# Tuning a nanobody against a macrolide transporter protein

The target is a macrolide ABC transporter ATP-binding protein, or possibly one domain of it. Its binding site spans helices, loops and strands, mixing hydrophobic side chains with several positively charged ones.

Target sequence: MIELKGVKKIYQMDHVKVAALRGIDLKIEEGEYVAIMGPSGSGKSTLMHIIGCLDRPTEGLYIFRNTPVHELTEEKLAEIRRDRVGFVFQNFNLLPRITARENVELPMIYKGIKAKERHQRAVELLRKVGLGARVNHKPTELSGGERQRVAIARALANEPDIILADEPTGNLDTKTEEEILKIFDQLWDEGKTIIVVTHDPEVAAHAKRIIHIRDGKIVD

Starting nanobody sequence: EVQLVESGGGLVKPGGSLRLSCAASGFTISKYLMAWFRQAPGKEREFVSAIQPGGITDYVDSVKGRFTISRDNAKNSLYLQMNSLRAEDTAVYYCAAFLLRFGFIPILDYWGQGTLVTVSS

In silico complex, binder last:
Amino acid sequence: MIELKGVKKIYQMDHVKVAALRGIDLKIEEGEYVAIMGPSGSGKSTLMHIIGCLDRPTEGLYIFRNTPVHELTEEKLAEIRRDRVGFVFQNFNLLPRITARENVELPMIYKGIKAKERHQRAVELLRKVGLGARVNHKPTELSGGERQRVAIARALANEPDIILADEPTGNLDTKTEEEILKIFDQLWDEGKTIIVVTHDPEVAAHAKRIIHIRDGKIVD
Amino acid sequence: EVQLVESGGGLVKPGGSLRLSCAASGFTISKYLMAWFRQAPGKEREFVSAIQPGGITDYVDSVKGRFTISRDNAKNSLYLQMNSLRAEDTAVYYCAAFLLRFGFIPILDYWGQGTLVTVSS
Repeated sequence: MIELKGVKKIYQMDHVKVAALRGIDLKIEEGEYVAIMGPSGSGKSTLMHIIGCLDRPTEGLYIFRNTPVHELTEEKLAEIRRDRVGFVFQNFNLLPRITARENVELPMIYKGIKAKERHQRAVELLRKVGLGARVNHKPTELSGGERQRVAIARALANEPDIILADEPTGNLDTKTEEEILKIFDQLWDEGKTIIVVTHDPEVAAHAKRIIHIRDGKIVD
Repeated sequence: EVQLVESGGGLVKPGGSLRLSCAASGFTISKYLMAWFRQAPGKEREFVSAIQPGGITDYVDSVKGRFTISRDNAKNSLYLQMNSLRAEDTAVYYCAAFLLRFGFIPILDYWGQGTLVTVSS
């Protein structure tokens, strides 16, 4: 599924270079549930952004389903992000003036899925995450846990190859956190490939494989 | 200051035509997913049509073949040509703009105040 070989990420800041990733070797197979753990500033979010095609490696190889992502144009990267990657973020990234259903539909509009089909699919996905009664509610009418359930449904909208979650429970209380993590467990049981970035051992314990990153390198 | 201002609504007979306009200020529409929504009295707001930055269009089934969405990036304006109007098209029509980072991460949305379209004999 995902293969990184010698991946580096270097940011240029005026006359200083900052090495956010300093040579990452990582292979993730289809159907894995992987946690990437590290402290603030470890490079874990940078690694997630590269895996999700939100950013490019500065050096090294990134192969995604036999595609050499490190060689792609911006147009081809955008297609991979749209079609193959579902994102769940700590801050939800929901648009407040449209409904839960409309938030889930938005990426399907960009993919060109027609209005009737995307409406039906959005409702089905919201039922799957336990929000069947709230499809027409706006995010401002939803709890943090309900907002994250909408974000998970949106991440599934384009039938992605992987689900990438960045601190997906960081804004939630412990009871709500466990409910959200159970949804990820269920998605994994269905065969989804899940990658969670977190600093929390309780979140990482749901993964089948834990990868530790510190100072831009994988460590053990 | 960001604004979307709709115009061109009015009273029209069944079978007639109207052209709605939406003038945008405070941002450039070329990078946005631009859309029309409508809300009939007592009903929930519904999607009508959208046009992507690259020009790909989409329509709800009930308006296909009758409505045409377009934009003019030089005038920073969105349009909806509505032909063969029916009584069930009566609604307040809203212009909306959606900015998605990388084409899928929603960042923000802007909305107009709406323009009323009444289709009545």

Residues are numbered sequentially along each chain, rather than by an antibody scheme. Every substitution is in the nanobody, and each round is compared with the parent, the best design so far. All structures and outcomes here are computed, not measured in a laboratory.

## Round 1. What does Phe102→Asp do?

Result: a predicted gain, and Asp102 is carried forward. In the binder's CDR3 loop, Phe102 rests against target Leu54 and Arg81. Aspartate gives up Leu54 but stays against Arg81 and forms a salt bridge with it, which plausibly explains the gain. Elsewhere, binder Phe98 picks up a contact with target Leu106.

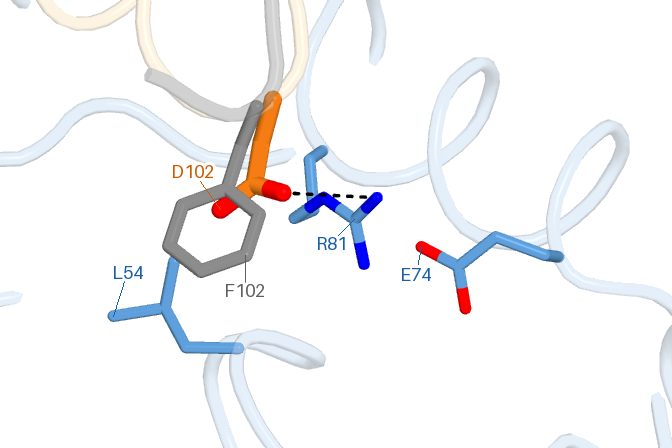
Phe102→Asp near target Leu54, Glu74 and Arg81, with the old side chain gray, the new one orange and target residues blue. Throughout, dashed lines are the polar contacts of just the one model drawn; the text goes by what most predictions agree on, which may be fewer bonds.

## Round 2. How do Leu33→Glu and Ile105→Trp fare?

Result: the predicted loss is large, so the parent stays. Binder Leu33, in CDR1, touches target Ile109, while Ile105, in CDR3, touches target Phe89. The variant cannot be placed reliably on the target. Either a buried charge or an oversized ring could be responsible.

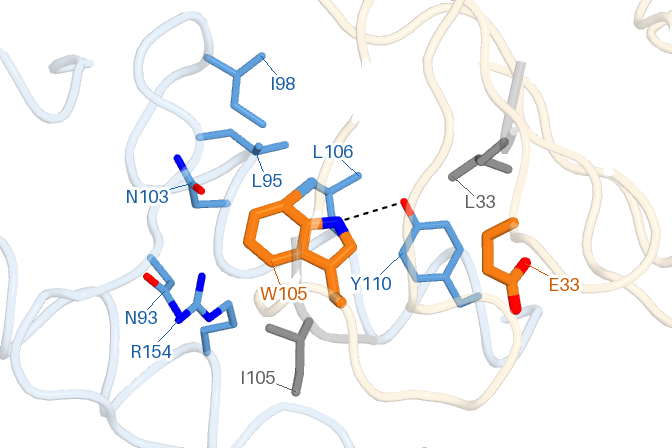
Ile105→Trp and Leu33→Glu, with target residues including Asn93, Leu95, Leu106 and Tyr110.

## Round 3. What follows from Gln52→Thr and Ile56→Arg?

Result: this CDR2 pair brings a predicted gain and joins the parent. Gln52 lies against target Tyr110 and hydrogen-bonds to its backbone, whereas Thr52 makes no lasting contact. Position 56 goes the other way: isoleucine has no steady partner, but the long arginine hydrogen-bonds to the backbone of target Ile109 and Tyr110. Neither substitution can be credited alone.

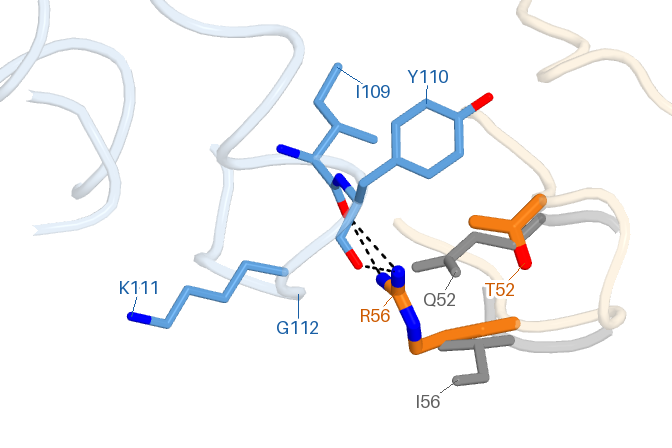
Ile56→Arg and Gln52→Thr beside target Ile109, Tyr110, Lys111 and Gly112.

## Round 4. What happens with Asp58→Trp?

Result: a large predicted loss, and the substitution is dropped. Asp58, in CDR2, forms a salt bridge with Arg118 on a target helix. With tryptophan, no dependable binding arrangement emerges, probably because a bulky neutral ring cannot replace that charge pairing.

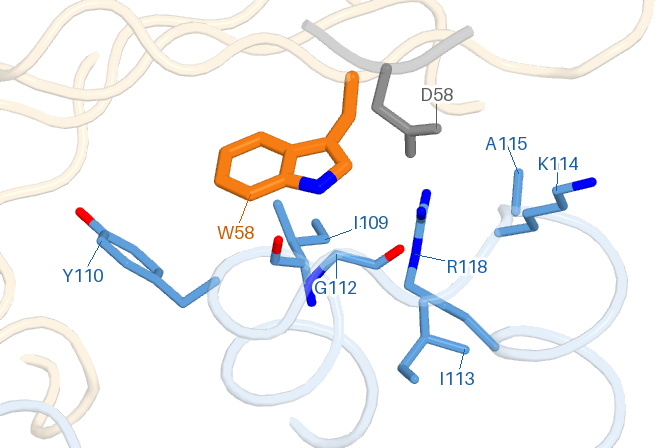
Asp58→Trp with target residues including Lys114, Ala115 and Arg118.

## Round 5. What does Leu33→Glu do alone?

Result: the parent is kept, as this gives a large predicted loss. Leu33 nestles against target Ile109 and Tyr110, and glutamate leaves the binder's placement uncertain. A carboxylate likely pays too much to shed water at this hydrophobic patch. That could account for round 2, though it does not show Trp105 to be harmless.

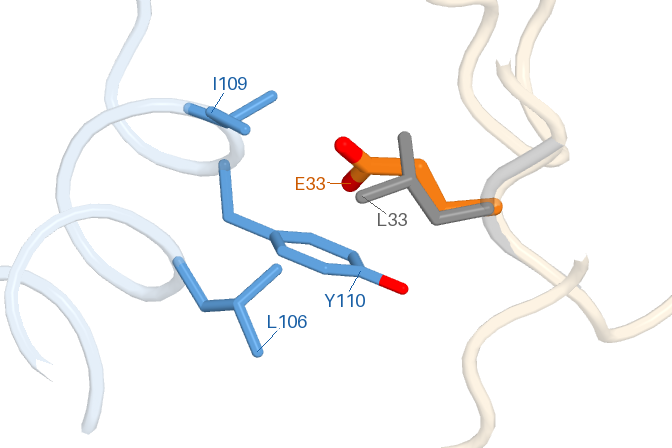
Leu33→Glu laid onto the parent's pose, near target Leu106, Ile109 and Tyr110.

## Round 6. How do Arg56→Ser and Asp109→Glu fare?

Result: a predicted gain, and both are kept. Ser56 loses the arginine's hydrogen bonds to target Ile109 and Tyr110. In CDR3, binder Glu109 retains aspartate's contacts with target Leu95 and Arg97 and adds a hydrogen bond to the Arg97 backbone, perhaps through its longer reach.

Binder Asp58 also gains contact with target Lys114 and a hydrogen bond to the Ala115 backbone. These additions may outweigh the losses, which include binder Glu44's hold on target Asn136.

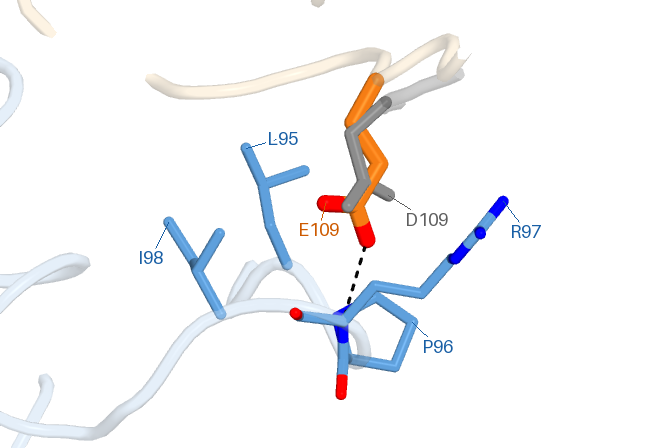
Asp109→Glu beside target Leu95, Pro96, Arg97 and Ile98.

## Round 7. What follows from Asp58→Leu and Gly103→Ile?

Result: the pair causes a large predicted loss and is discarded. Leucine cannot reproduce Asp58's salt bridge to target Arg118 or its hydrogen bond to Ala115. Gly103, in CDR3, only grazes target Pro107 and Tyr110, but isoleucine might crowd or strain the loop. With no trustworthy model of the complex, the cause stays open.

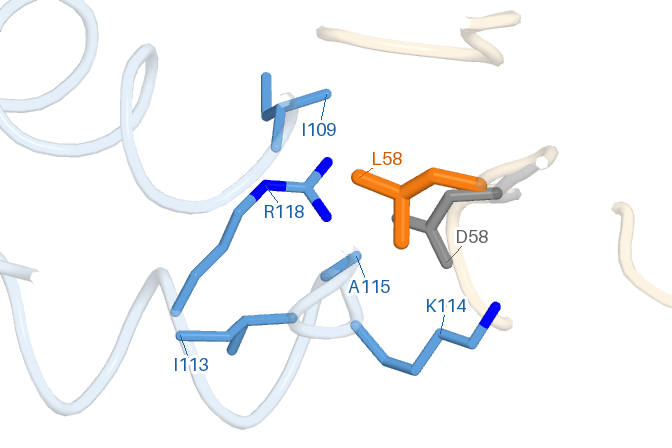
Asp58→Leu overlaid on the parent's pose, near target Lys114, Ala115 and Arg118.

## Round 8. What happens with Leu33→Asn and Phe104→Thr?

Result: a large predicted loss leaves the parent unchanged. Leu33 meets target Ile109 and Tyr110, while Phe104, in CDR3, lies against target Arg81, Arg82 and Phe87. The variant finds no convincing position. Both substitutions make a hydrophobic contact more polar, and either might do the damage.

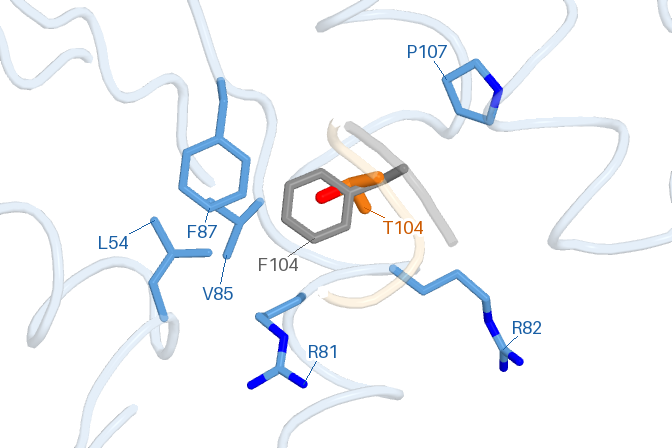
Phe104→Thr among target Leu54, Arg81, Arg82 and Phe87.

## Round 9. What do Phe98→Tyr and Asp102→Glu do?

Result: neither is kept, because the predicted loss is large. In CDR3, Tyr98 touches target Leu95, Ile98 and Leu106, just as phenylalanine does. Binder Glu102 stays against target Arg81 and hydrogen-bonds to it through its own backbone, but the salt bridge disappears. Burying tyrosine's hydroxyl among hydrophobic residues may be costly, though the two effects cannot be separated.

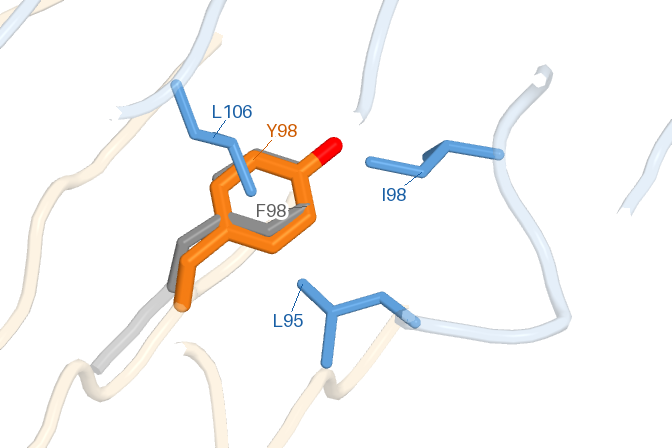
Phe98→Tyr beside target Leu95, Ile98 and Leu106.

## Round 10. How do Asp102→Phe and Leu108→Lys fare?

Result: a predicted gain makes this the new parent. Phe102 surrenders the salt bridge, keeps touching target Arg81 and recovers Leu54. Binder position 108, also in CDR3, only brushes target Leu95 before and after. Since round 1 favors the opposite swap at 102, the contacts do not explain this outcome.

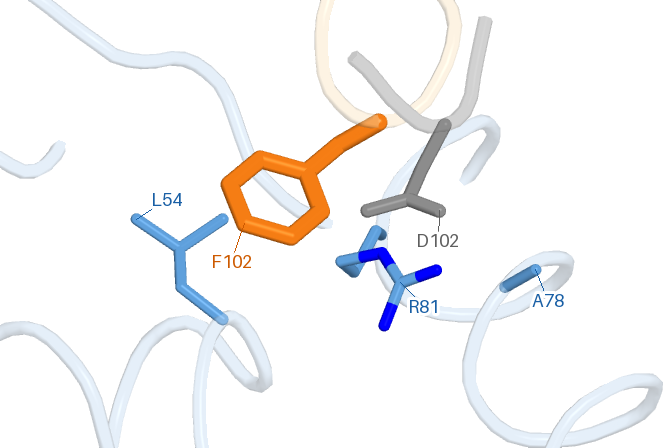
Asp102→Phe near target Leu54, Ala78 and Arg81.

## Round 11. What follows from Pro106→Asn and Glu109→Arg?

Result: a large predicted loss, and both are dropped. Pro106, in CDR3, fits against target Leu95, Leu106 and Arg154, while binder Glu109 engages target Leu95 and Arg97. The variant has no reliable placement. Asparagine may loosen the loop and spoil its nonpolar fit, and the new arginine may repel target Arg97.

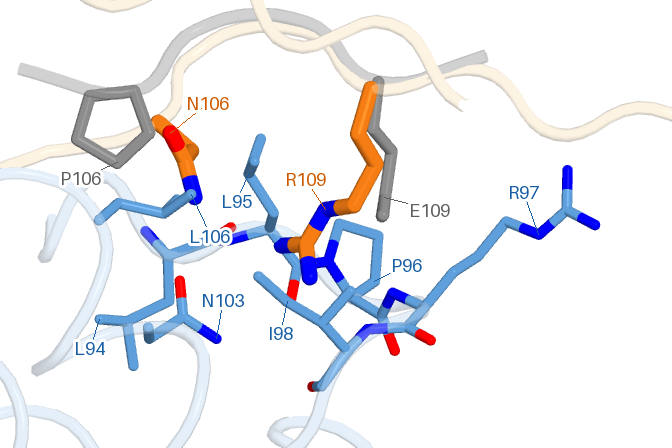
Pro106→Asn and Glu109→Arg laid onto the parent's pose, near target Leu95, Arg97 and Leu106.

## Round 12. What does Asp58→Trp do in this parent?

Result: again the predicted loss is large, and Asp58 stays. Here the aspartate forms salt bridges with target Lys114 and Arg118 and hydrogen-bonds to the Ala115 backbone. Tryptophan instead settles against target Leu106 and Ile109, and the nanobody shifts. Binder Leu33 leaves its hydrophobic patch, and framework Arg45 loses its salt bridge to target Glu102. Asp58 thus appears to help set the binder's orientation.

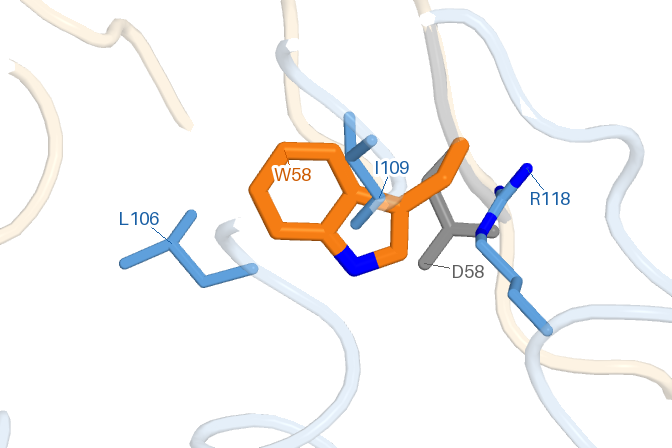
Asp58→Trp near target Leu106, Ile109 and Arg118, with the parent laid onto the new pose.

## Round 13. What happens with Phe102→Tyr and Lys108→Leu?

Result: essentially no predicted change, so the parent stands. Tyr102 keeps the ring's contacts with target Leu54 and Arg81, and binder position 108 still only skims target Leu95. Both positions seem tolerant, which cautions against crediting Lys108 for round 10.

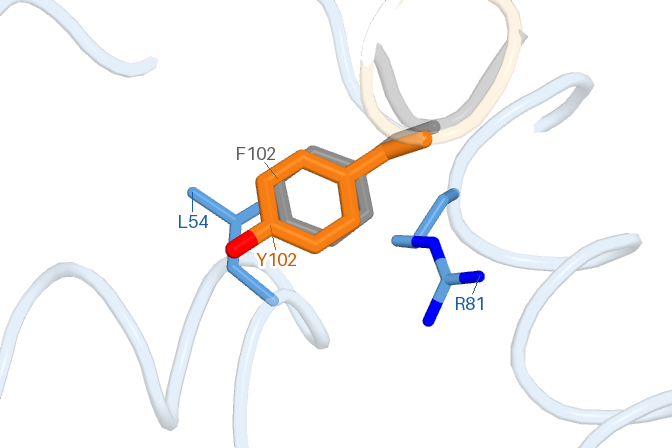
Phe102→Tyr beside target Leu54 and Arg81.

## Round 14. What does Phe104→Val do?

Result: valine gives a predicted gain and is carried forward. It keeps contact with target Arg81 and Phe87 but lets go of Leu54 and Pro107. Meanwhile, the backbone of binder Phe102 gains a hydrogen bond to target Arg81. A smaller, still hydrophobic side chain may let the loop seat better.

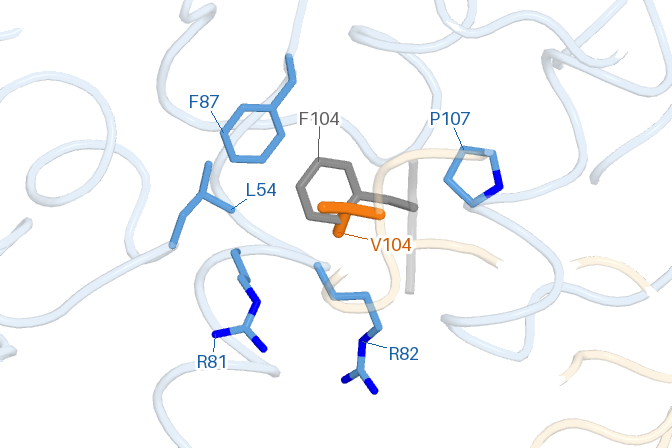
Phe104→Val among target Leu54, Arg81, Arg82, Phe87 and Pro107.

## Round 15. How do Pro53→Ala and Phe102→Tyr fare?

Result: predicted binding is about level, and neither is adopted. In CDR2, Ala53 loses proline's contact with target Tyr110. Binder Tyr102 preserves the contacts with target Leu54 and Arg81, including the hydrogen bond. The proline's contact therefore looks dispensable.

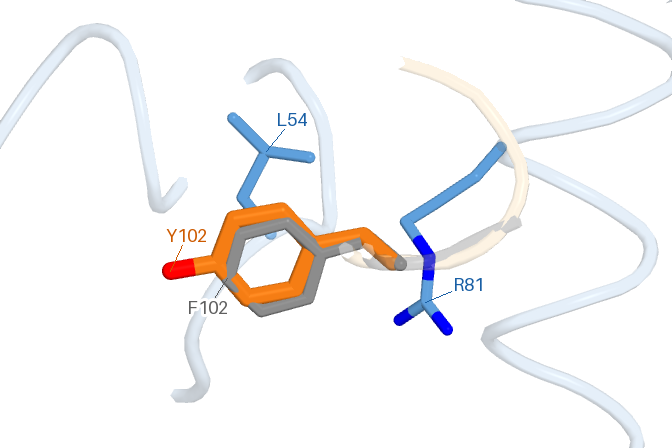
Phe102→Tyr with target Leu54 and Arg81.

## Round 16. What follows from Leu33→Tyr and Val104→Tyr?

Result: a large predicted loss, so the parent is retained. Leu33 sits against target Ile109 and Tyr110, and binder Val104 against target Arg81 and Phe87. With both tyrosines, the complex cannot be modelled with confidence. Extra bulk or a poorly accommodated hydroxyl at either site could be the reason.

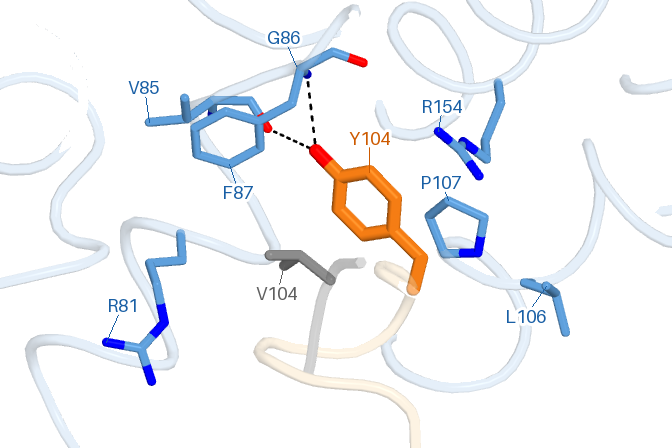
Val104→Tyr with target residues including Arg81, Phe87, Pro107 and Arg154.

## The final design

The best design comes from round 14 and shows a large predicted gain over the start. It carries Gln52→Thr, Ile56→Ser, Phe104→Val, Leu108→Lys and Asp109→Glu, and its interface is modelled with confidence.

Final sequence: EVQLVESGGGLVKPGGSLRLSCAASGFTISKYLMAWFRQAPGKEREFVSAITPGGSTDYVDSVKGRFTISRDNAKNSLYLQMNSLRAEDTAVYYCAAFLLRFGVIPIKEYWGQGTLVTVSS

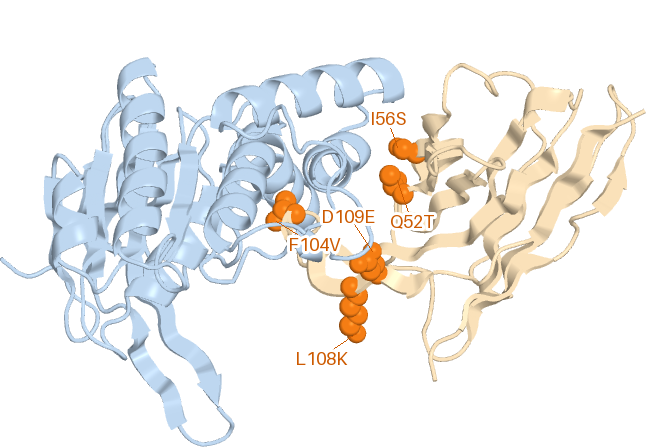
The final complex, with the target pale blue, the binder pale orange and side chains that differ from the start as orange spheres.

## What this target wants from a binder

The predictions favor a hydrophobic center. Binder Leu33 covers target Ile109 and Tyr110, while binder Phe98, Leu100 and Pro106 gather around target Leu106. At binder position 104, compact valine is preferred to phenylalanine. Framework Arg45, Phe47 and Trp111 add contacts whose importance is untested.

Around that center, the predictions favor acidic side chains that also reach the target's backbone: binder Asp58 at target Ala115 and Arg118 and, less certainly, binder Glu109 at target Arg97. Binder position 102 accepts aspartate, phenylalanine or tyrosine against target Arg81, and binder positions 53, 56 and 108 appear flexible.

The clearest things to avoid are glutamate at binder position 33 and tryptophan at 58, and every variant altering either position shows a large predicted loss. Tyr98, Glu102, Ile103, Thr104, Tyr104, Trp105, Asn106 and Arg109 in the binder also deserve caution, although each is tested only alongside another substitution.